Engineer: The target is an HDOD domain-containing protein from Pseudomonadota, and the site is a mostly helical patch facing a 71-residue minibinder.

Target sequence: MTTQVSDHLYTLHRTPFALAPVIQSFYQHWEPVEKDILLSYLILPIVTYKPMHAFLNRARRDSSIRTMASDAERLIGLAMRVEEFKPITNAAMLILTAENSLEITPELSVRSLQKPQSINSDKSLLKYSQKLAMVLSGENVVSIYRMLGLKSL

Starting binder, our first lead: PTKKEEYEEWLRKIEEVLMGVAKAAIAVHRYLEANPGAPEEVEELHHKLLEAMQELMEIVEIVQRLIEAES

Predicted structure:
């Protein structure tokens, strides 16, 4: 068995710290819209999902959420993963705001205040997160949730 | 004070505690990154701070629901 105890400890103890830069990378490349703090819950479930990686790797400026969602296999189990990741996302967002890496405006829009720390982060996940911001660009939050088959807010 | 005003004061106090715990967790995390040979107790401390953070975040949610019920 090659699975390491360190992999389990990474998940249980350090996951919010390890994944916080992935969330910050999204907002670093995102054009702010009202209530886009709600998009934070979508980042980790999408970018860590292996069936999504080929699409995100090839995504360009003309790629869209409609294209992403056109393959139903990309959306399998997404709602469940959104719920499973909520505690991790909540902790990562708290870490980012407590260290002054993110700012949340009165319109509940998120601004990145610094470049994400890439040295301690999975470079592929940082890039997937950047690509996701590009793919979702130009859509409002309600439309994004609806197109992904998630319950409205 | 009204019930809502009491709950809002509780929330402010709890959020101060939550922010303090989060800052402590960040400081310990940074120490662990800089000191690979740190004592096992520091790793345990970091783990406990993360657990406390998660519990306090749940407590905040409970108080927020109390406030919303008074709307």
């Amino acid at each position: 068995m090659t699975t390491q105890v360190s992999d389990h400890l990474y998940t249980l103890h350090r996951t919010p710290f390890a994944l916080a830069p992935v969330i910050q990378s999204f907002y670093q490349h995102w054009e702010p819209v009202e209530k886009d703090i709600l998009l934070s819950y979508l980042i980790l479930p999408i970018v860590t999902y292996k069936p999504m990686h080929a699409f995100l790797n090839r995504a360009r400026r003309d790629s869209s959420i409609r294209t992403m969602a056109s393959d139903a296999e990309r959306l399998i189990g997404l709602a469940m993963r959104v719920e499973e990741f909520k505690p991790i996302t909540n902790a990562a967002m708290l870490i980012l705001t407590a260290e002054n890496s993110l700012e949340i405006t009165p319109e509940l829009s998120v601004r990145s205040l610094q470049k994400p720390q890439s040295i301690n982060s999975d470079k592929s996940l940082l890039k997937y997160s950047q690509k996701l911001a590009m793919v979702l660009s130009g859509e409002n939050v309600v439309s994004i949730y609806r197109m992904l088959g998630l319950k409205s807010l | 004070p009204t019930k809502k005003e009491e709950y809002e004061e509780w929330l402010r106090k709890i959020e101060e505690v939550l922010m303090g715990v989060a800052k402590a967790a960040i400081a310990v995390h940074r120490y662990l990154e800089a000191n690979p040979g740190a004592p096992e107790e520091v790793e345990e401390l970091h783990h406990k701070l993360l657990e406390a953070m998660q519990e306090l975040m749940e407590i905040v949610e409970i108080v927020q629901r109390l406030i919303e019920a008074e709307s």

Analyst: The site offers hydrophobic surface at Phe17, Leu94, Ile95 and Ala98, along with polar side chains such as His13, Arg14 and Glu99. All structures and outcomes here are computed predictions, unchecked by experiment.

Engineer: What happens to binding when the binder carries M57V?

Analyst: It is predicted to deteriorate. Met57, on the binder's second helix, rests against the target's Asn90 and Ala91, while the valine design has no reliable placement. A short, branched side chain probably lacks methionine's reach.

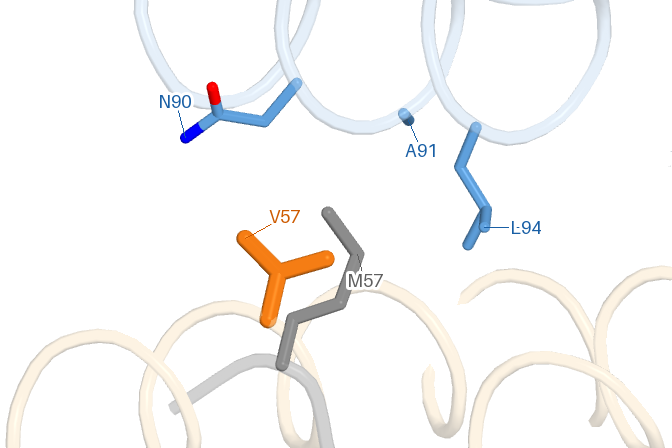
M57V near target Asn90, Ala91 and Leu94, with the old side chain gray, the new one orange and target residues blue. Only one of the repeated predictions is pictured each time, with dashes for its possible hydrogen bonds; only those that persist from model to model count as bonds in the text.

Engineer: Should L32Y be avoided?

Analyst: Not necessarily; it's predicted to be about neutral. Leu32, on the binder's first helix, has no lasting contact, whereas the longer tyrosine reaches the target's Arg14. That brings no clear benefit, so the starting design remains the current lead.

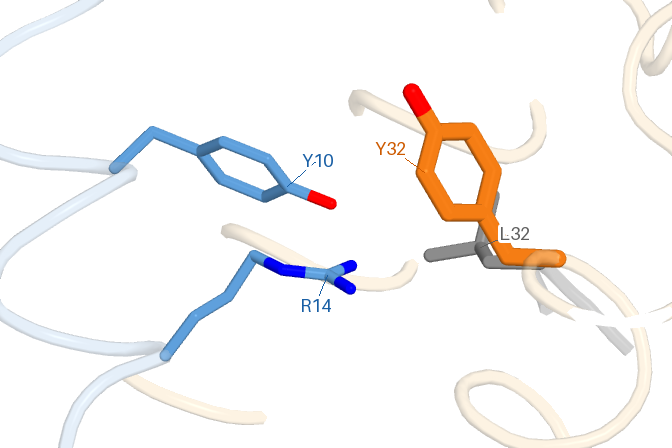
L32Y with target Tyr10 and Arg14.

Engineer: Would R30P make the binder bind any differently?

Analyst: Yes, far more weakly in the prediction. The binder's Arg30 forms a salt bridge with target Glu99, and with proline the complex becomes uncertain. Proline removes the charge and lacks a backbone amide hydrogen, so it may also disrupt the first helix.

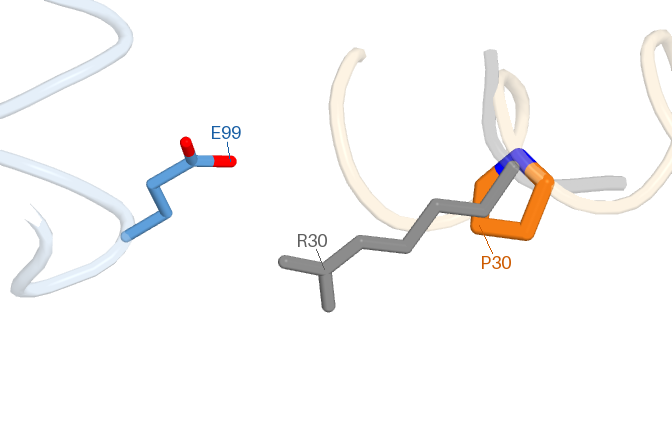
R30P laid onto the earlier design's pose, with target Glu99.

Engineer: Does L18F/I26W sacrifice binding strength?

Analyst: Yes, predicted strength falls sharply. On the binder's first helix, Leu18 meets target Leu94, and Ile26 nestles against target Phe17, Ile95 and Ala98. With both enlarged, no dependable arrangement emerges. The rings may crowd a close fit, but neither edit can be blamed alone.

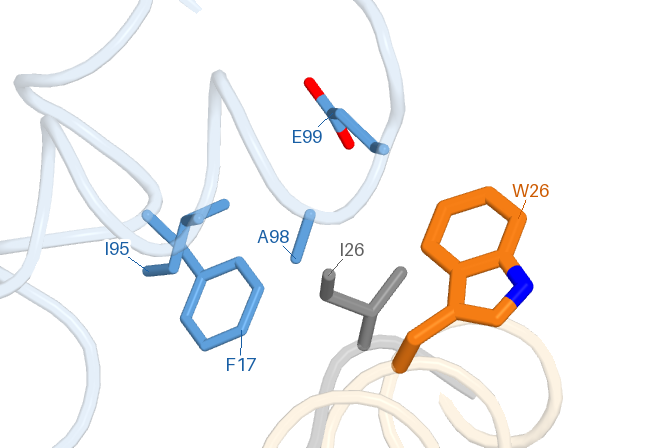
I26W laid onto the earlier design's pose, with target Phe17, Ile95, Ala98 and Glu99.

Engineer: Is H29V enhancing, neutral or detrimental for affinity?

Analyst: Detrimental, as modelled. The binder's His29 lies against target Phe17, and the valine design cannot be placed with confidence. Valine may be a poor substitute for a flat ring beside that aromatic side chain.

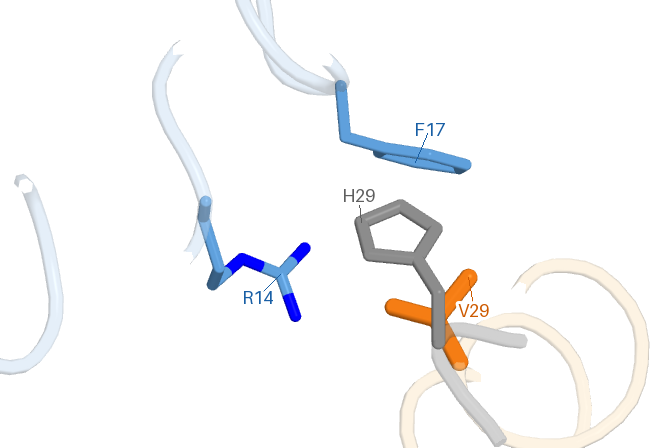
H29V with target Arg14 and Phe17.

Engineer: What happens to binding with L50Y?

Analyst: It is predicted to improve, making this design the current lead. Leu50, on the binder's second helix, touches target Phe17; tyrosine covers His13 and Pro16 as well, and that broader packing may explain the gain. Binder Glu43 gains a hydrogen bond to target His13, which binder His46 now also touches, while binder Ile26 loses Phe17.

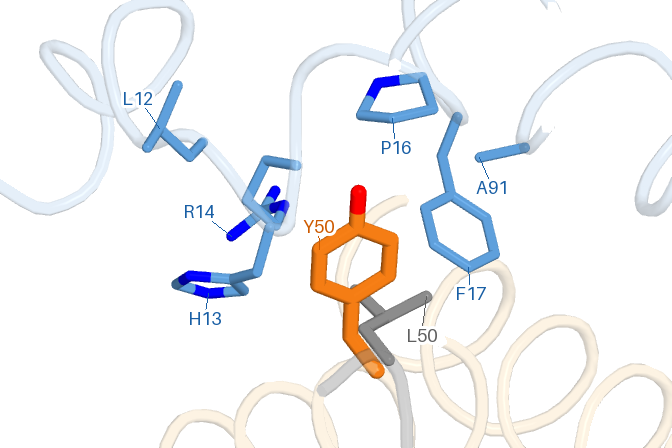
L50Y with target residues including His13, Pro16 and Phe17.

Engineer: Should H46F be avoided?

Analyst: No, it boosts predicted binding and joins L50Y in the current lead. Both rings at this second-helix position sit against target His13, Arg14 and Phe17, so phenylalanine may simply bury the patch more favorably. Binder Ile26 regains Phe17, and binder His29 packs against and hydrogen-bonds to Arg14. Meanwhile, binder Ala25 slips from Phe17, and binder Glu43 loses its polar links to His13 and Arg14.

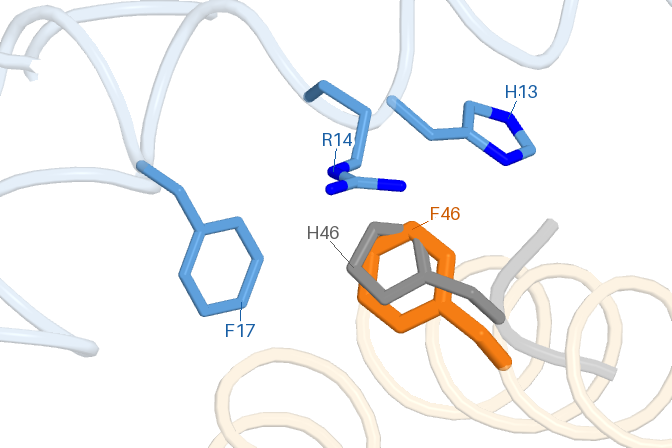
H46F with target His13, Arg14 and Phe17.

Engineer: Would a design with A25L/Q54E bind any differently from the current lead?

Analyst: Yes, it is expected to bind more strongly, and both edits carry forward. On the binder's first helix, Ala25 only grazes target Phe17, whereas leucine settles against it. Binder residue 54 skims target His13 either way. Added hydrophobic packing is a plausible cause, though no design separates the edits. Binder Glu43 recovers its salt bridge to target Arg14, while the binder loses His29's hydrogen bond to Arg14, Tyr50's packing with Phe17 and Glu51's with His13.

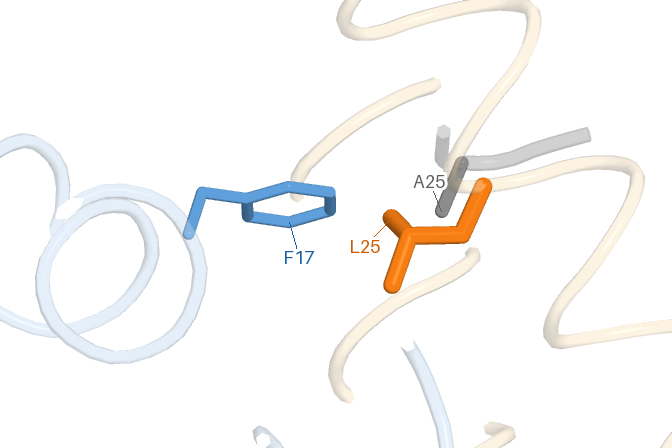
A25L with target Phe17.

Engineer: Does K23R sacrifice binding strength?

Analyst: No, computed strength is preserved. Either positive side chain on the first helix only brushes target Ala98. Binder Met19 picks up target Leu94 without evident benefit, so the current lead stands.

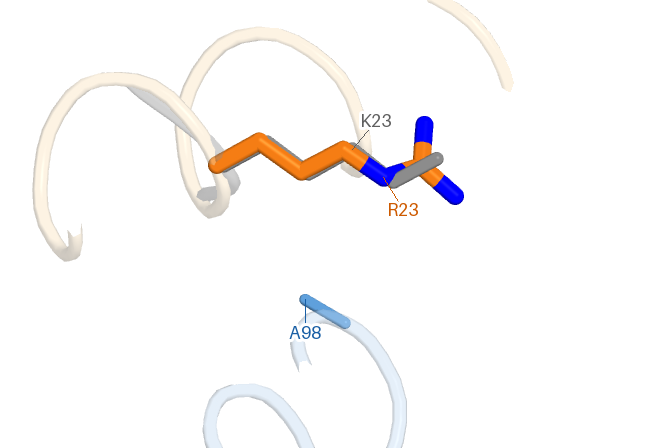
K23R with target Ala98.

Engineer: How would you classify the effect of E51Q on affinity?

Analyst: Neutral in the prediction, so it is not kept. Glu51, on the binder's second helix, skims target His13, and glutamine skims both His13 and Leu9. Such light contact seems indifferent to the charge.

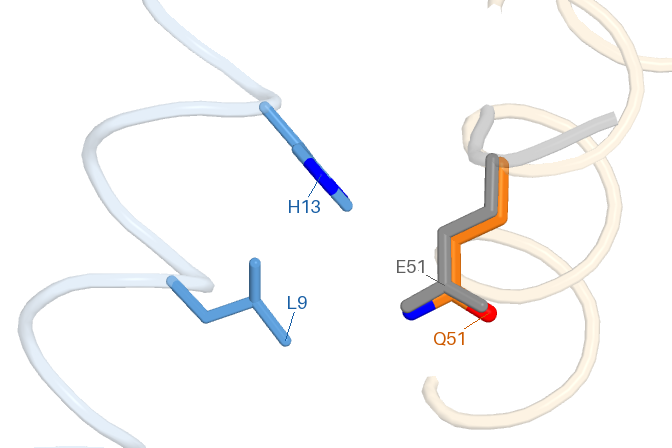
E51Q with target Leu9 and His13.

Engineer: What happens when the binder carries E15Q?

Analyst: Predicted binding stays level. Neither side chain at this first-helix position keeps in contact with the target, and Glu15 stays.

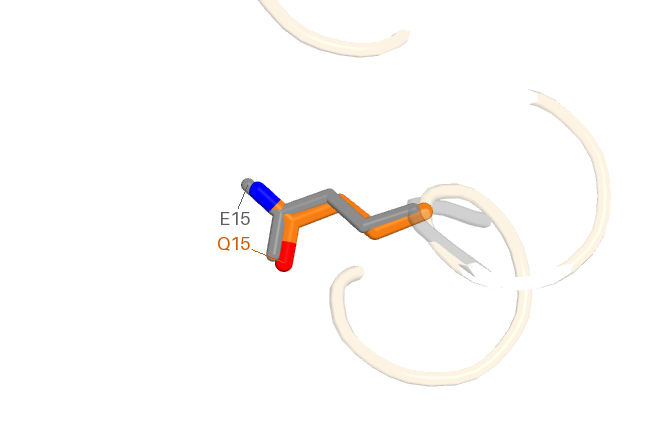
E15Q, with no target residue close enough to draw.

Engineer: Should F46I/Y50H be avoided?

Analyst: Yes, modelled binding drops steeply. Where binder Phe46 covers target His13, Arg14 and Phe17, isoleucine scarcely reaches Arg14. Histidine at binder position 50 still packs against His13 and adds a hydrogen bond to it, but loses target Pro16. Binder Met53 gains target Ala91. Lost aromatic packing probably outweighs these additions, though each edit's share is unknown.

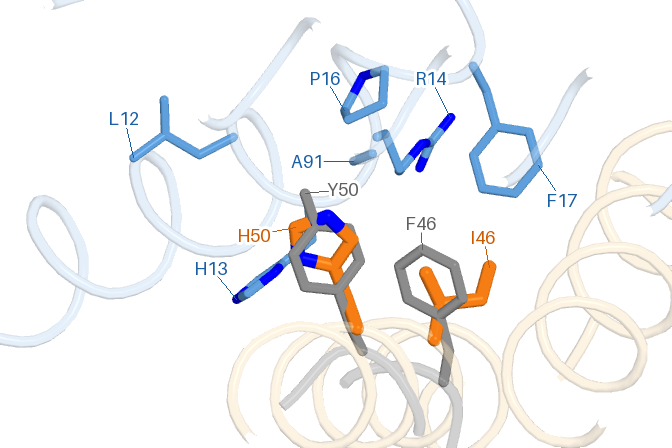
F46I/Y50H with target residues including His13, Arg14, Pro16 and Phe17.

Engineer: Would R65K leave binding any different?

Analyst: No, essentially no different, as computed. Both side chains on the second helix lack a steady target partner. Binder His47 loses its packing with target Tyr10 at no apparent cost, and the current lead is unchanged.

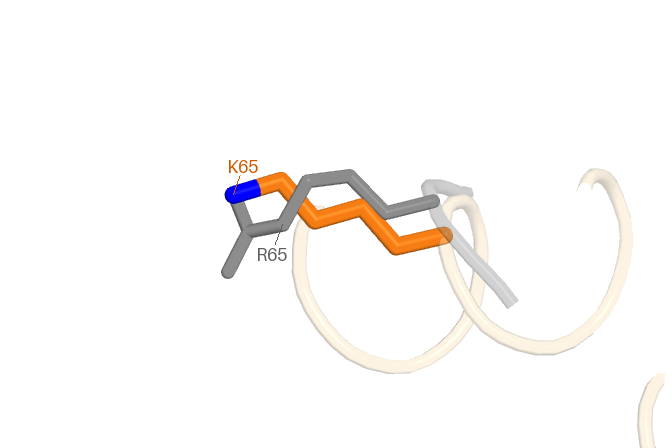
R65K, with no target residue near enough to show.

Engineer: Does E33D/E61D cost any strength?

Analyst: No, predicted strength holds, though neither edit is kept. Both shorten an acidic side chain. Binder residue 33 trades a faint touch on target Asn120 for a salt bridge with Arg14, and binder residue 61 loses its slight contact with target Asn90. Arg14 also gains a hydrogen bond from binder His29 but loses its bridge to binder Glu43, so the changes may cancel.

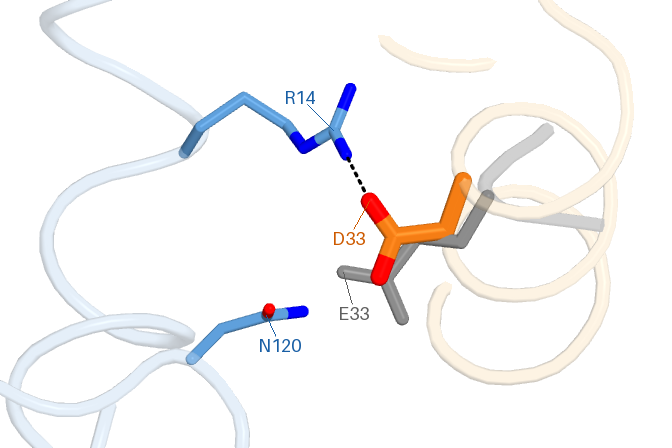
E33D with target Arg14 and Asn120.

Engineer: Is F46V enhancing, neutral or detrimental?

Analyst: Strongly detrimental to predicted affinity. Valine keeps none of the ring's contacts with target His13, Arg14 and Phe17, and binder Glu43's salt bridge to Arg14 goes too. This edit isolates position 46, suggesting that a small hydrophobic side chain cannot span the patch as histidine or phenylalanine does.

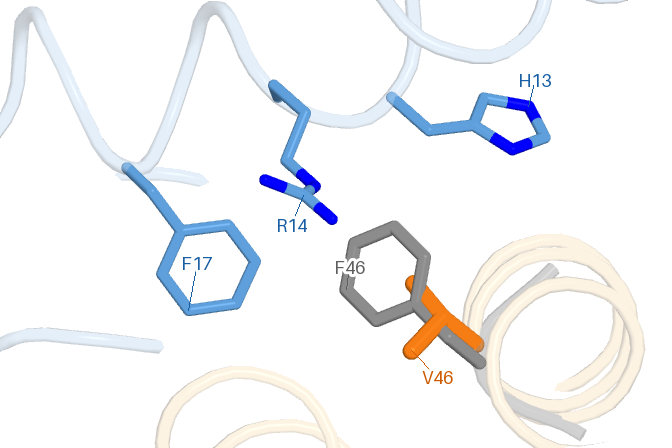
F46V with target His13, Arg14 and Phe17.

Engineer: What happens to binding with K23V?

Analyst: It is expected to stay level, so the binder keeps Lys23. Valine, like lysine and arginine, only grazes target Ala98, suggesting a tolerant position. Binder Met19 gains target Leu94, while binder His47 loses target Tyr10.

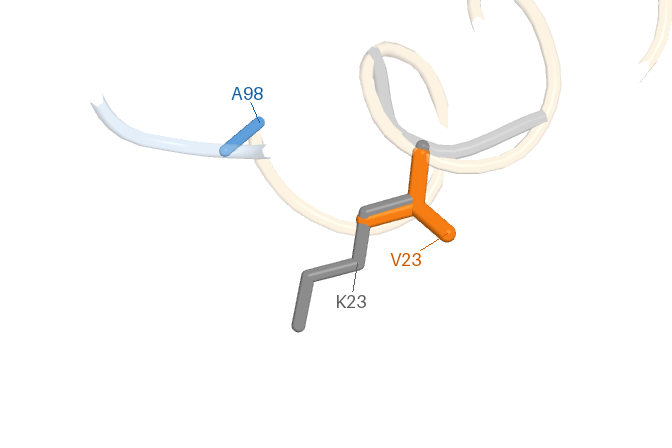
K23V with target Ala98.

Engineer: Which design ranks best overall?

Analyst: The one carrying A25L/H46F/L50Y/Q54E. It ranks far above the start, and its interface is predicted with confidence.

Its sequence: PTKKEEYEEWLRKIEEVLMGVAKALIAVHRYLEANPGAPEEVEELFHKLYEAMEELMEIVEIVQRLIEAES

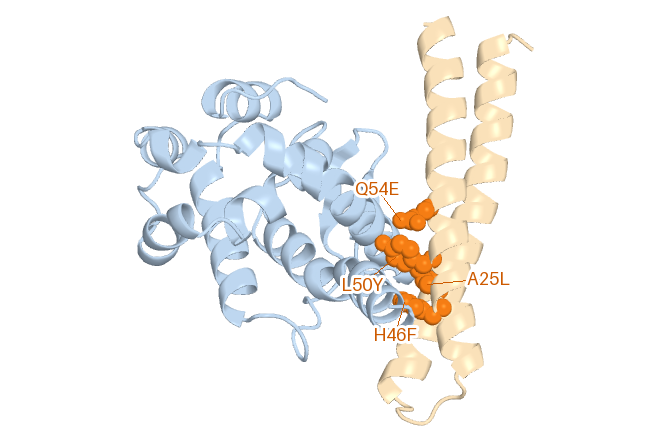
The final complex, with the target pale blue, the binder pale orange and side chains that differ from the start as orange spheres.

Engineer: What does this target want from a binder?

Analyst: The predictions favor large aromatic rings on the binder's second helix: Phe46 against target His13, Arg14 and Phe17, and Tyr50 against target His13 and Pro16. From the first helix, Ile26, His29 and Leu25 gather around target Phe17, although Leu25 is only assessed together with Glu54.

The binder's nonpolar Leu18, Ala22, Met53 and Met57 cover target Leu94, while its Met19 and Ile26 meet target Ala98. Binder Arg30 and Glu43 supply opposite charges for target Glu99 and Arg14, and binder His47 hydrogen-bonds to target His13.

On the binder, the predictions disfavor valine at 29, 46 or 57, proline at 30, and the pairs L18F/I26W and F46I/Y50H. The peripheral edits at 15, 23, 32, 33, 51, 61 and 65 make little difference. Above all, they favor intact helices that pack aromatic and hydrophobic side chains closely around the target's His13 and Phe17.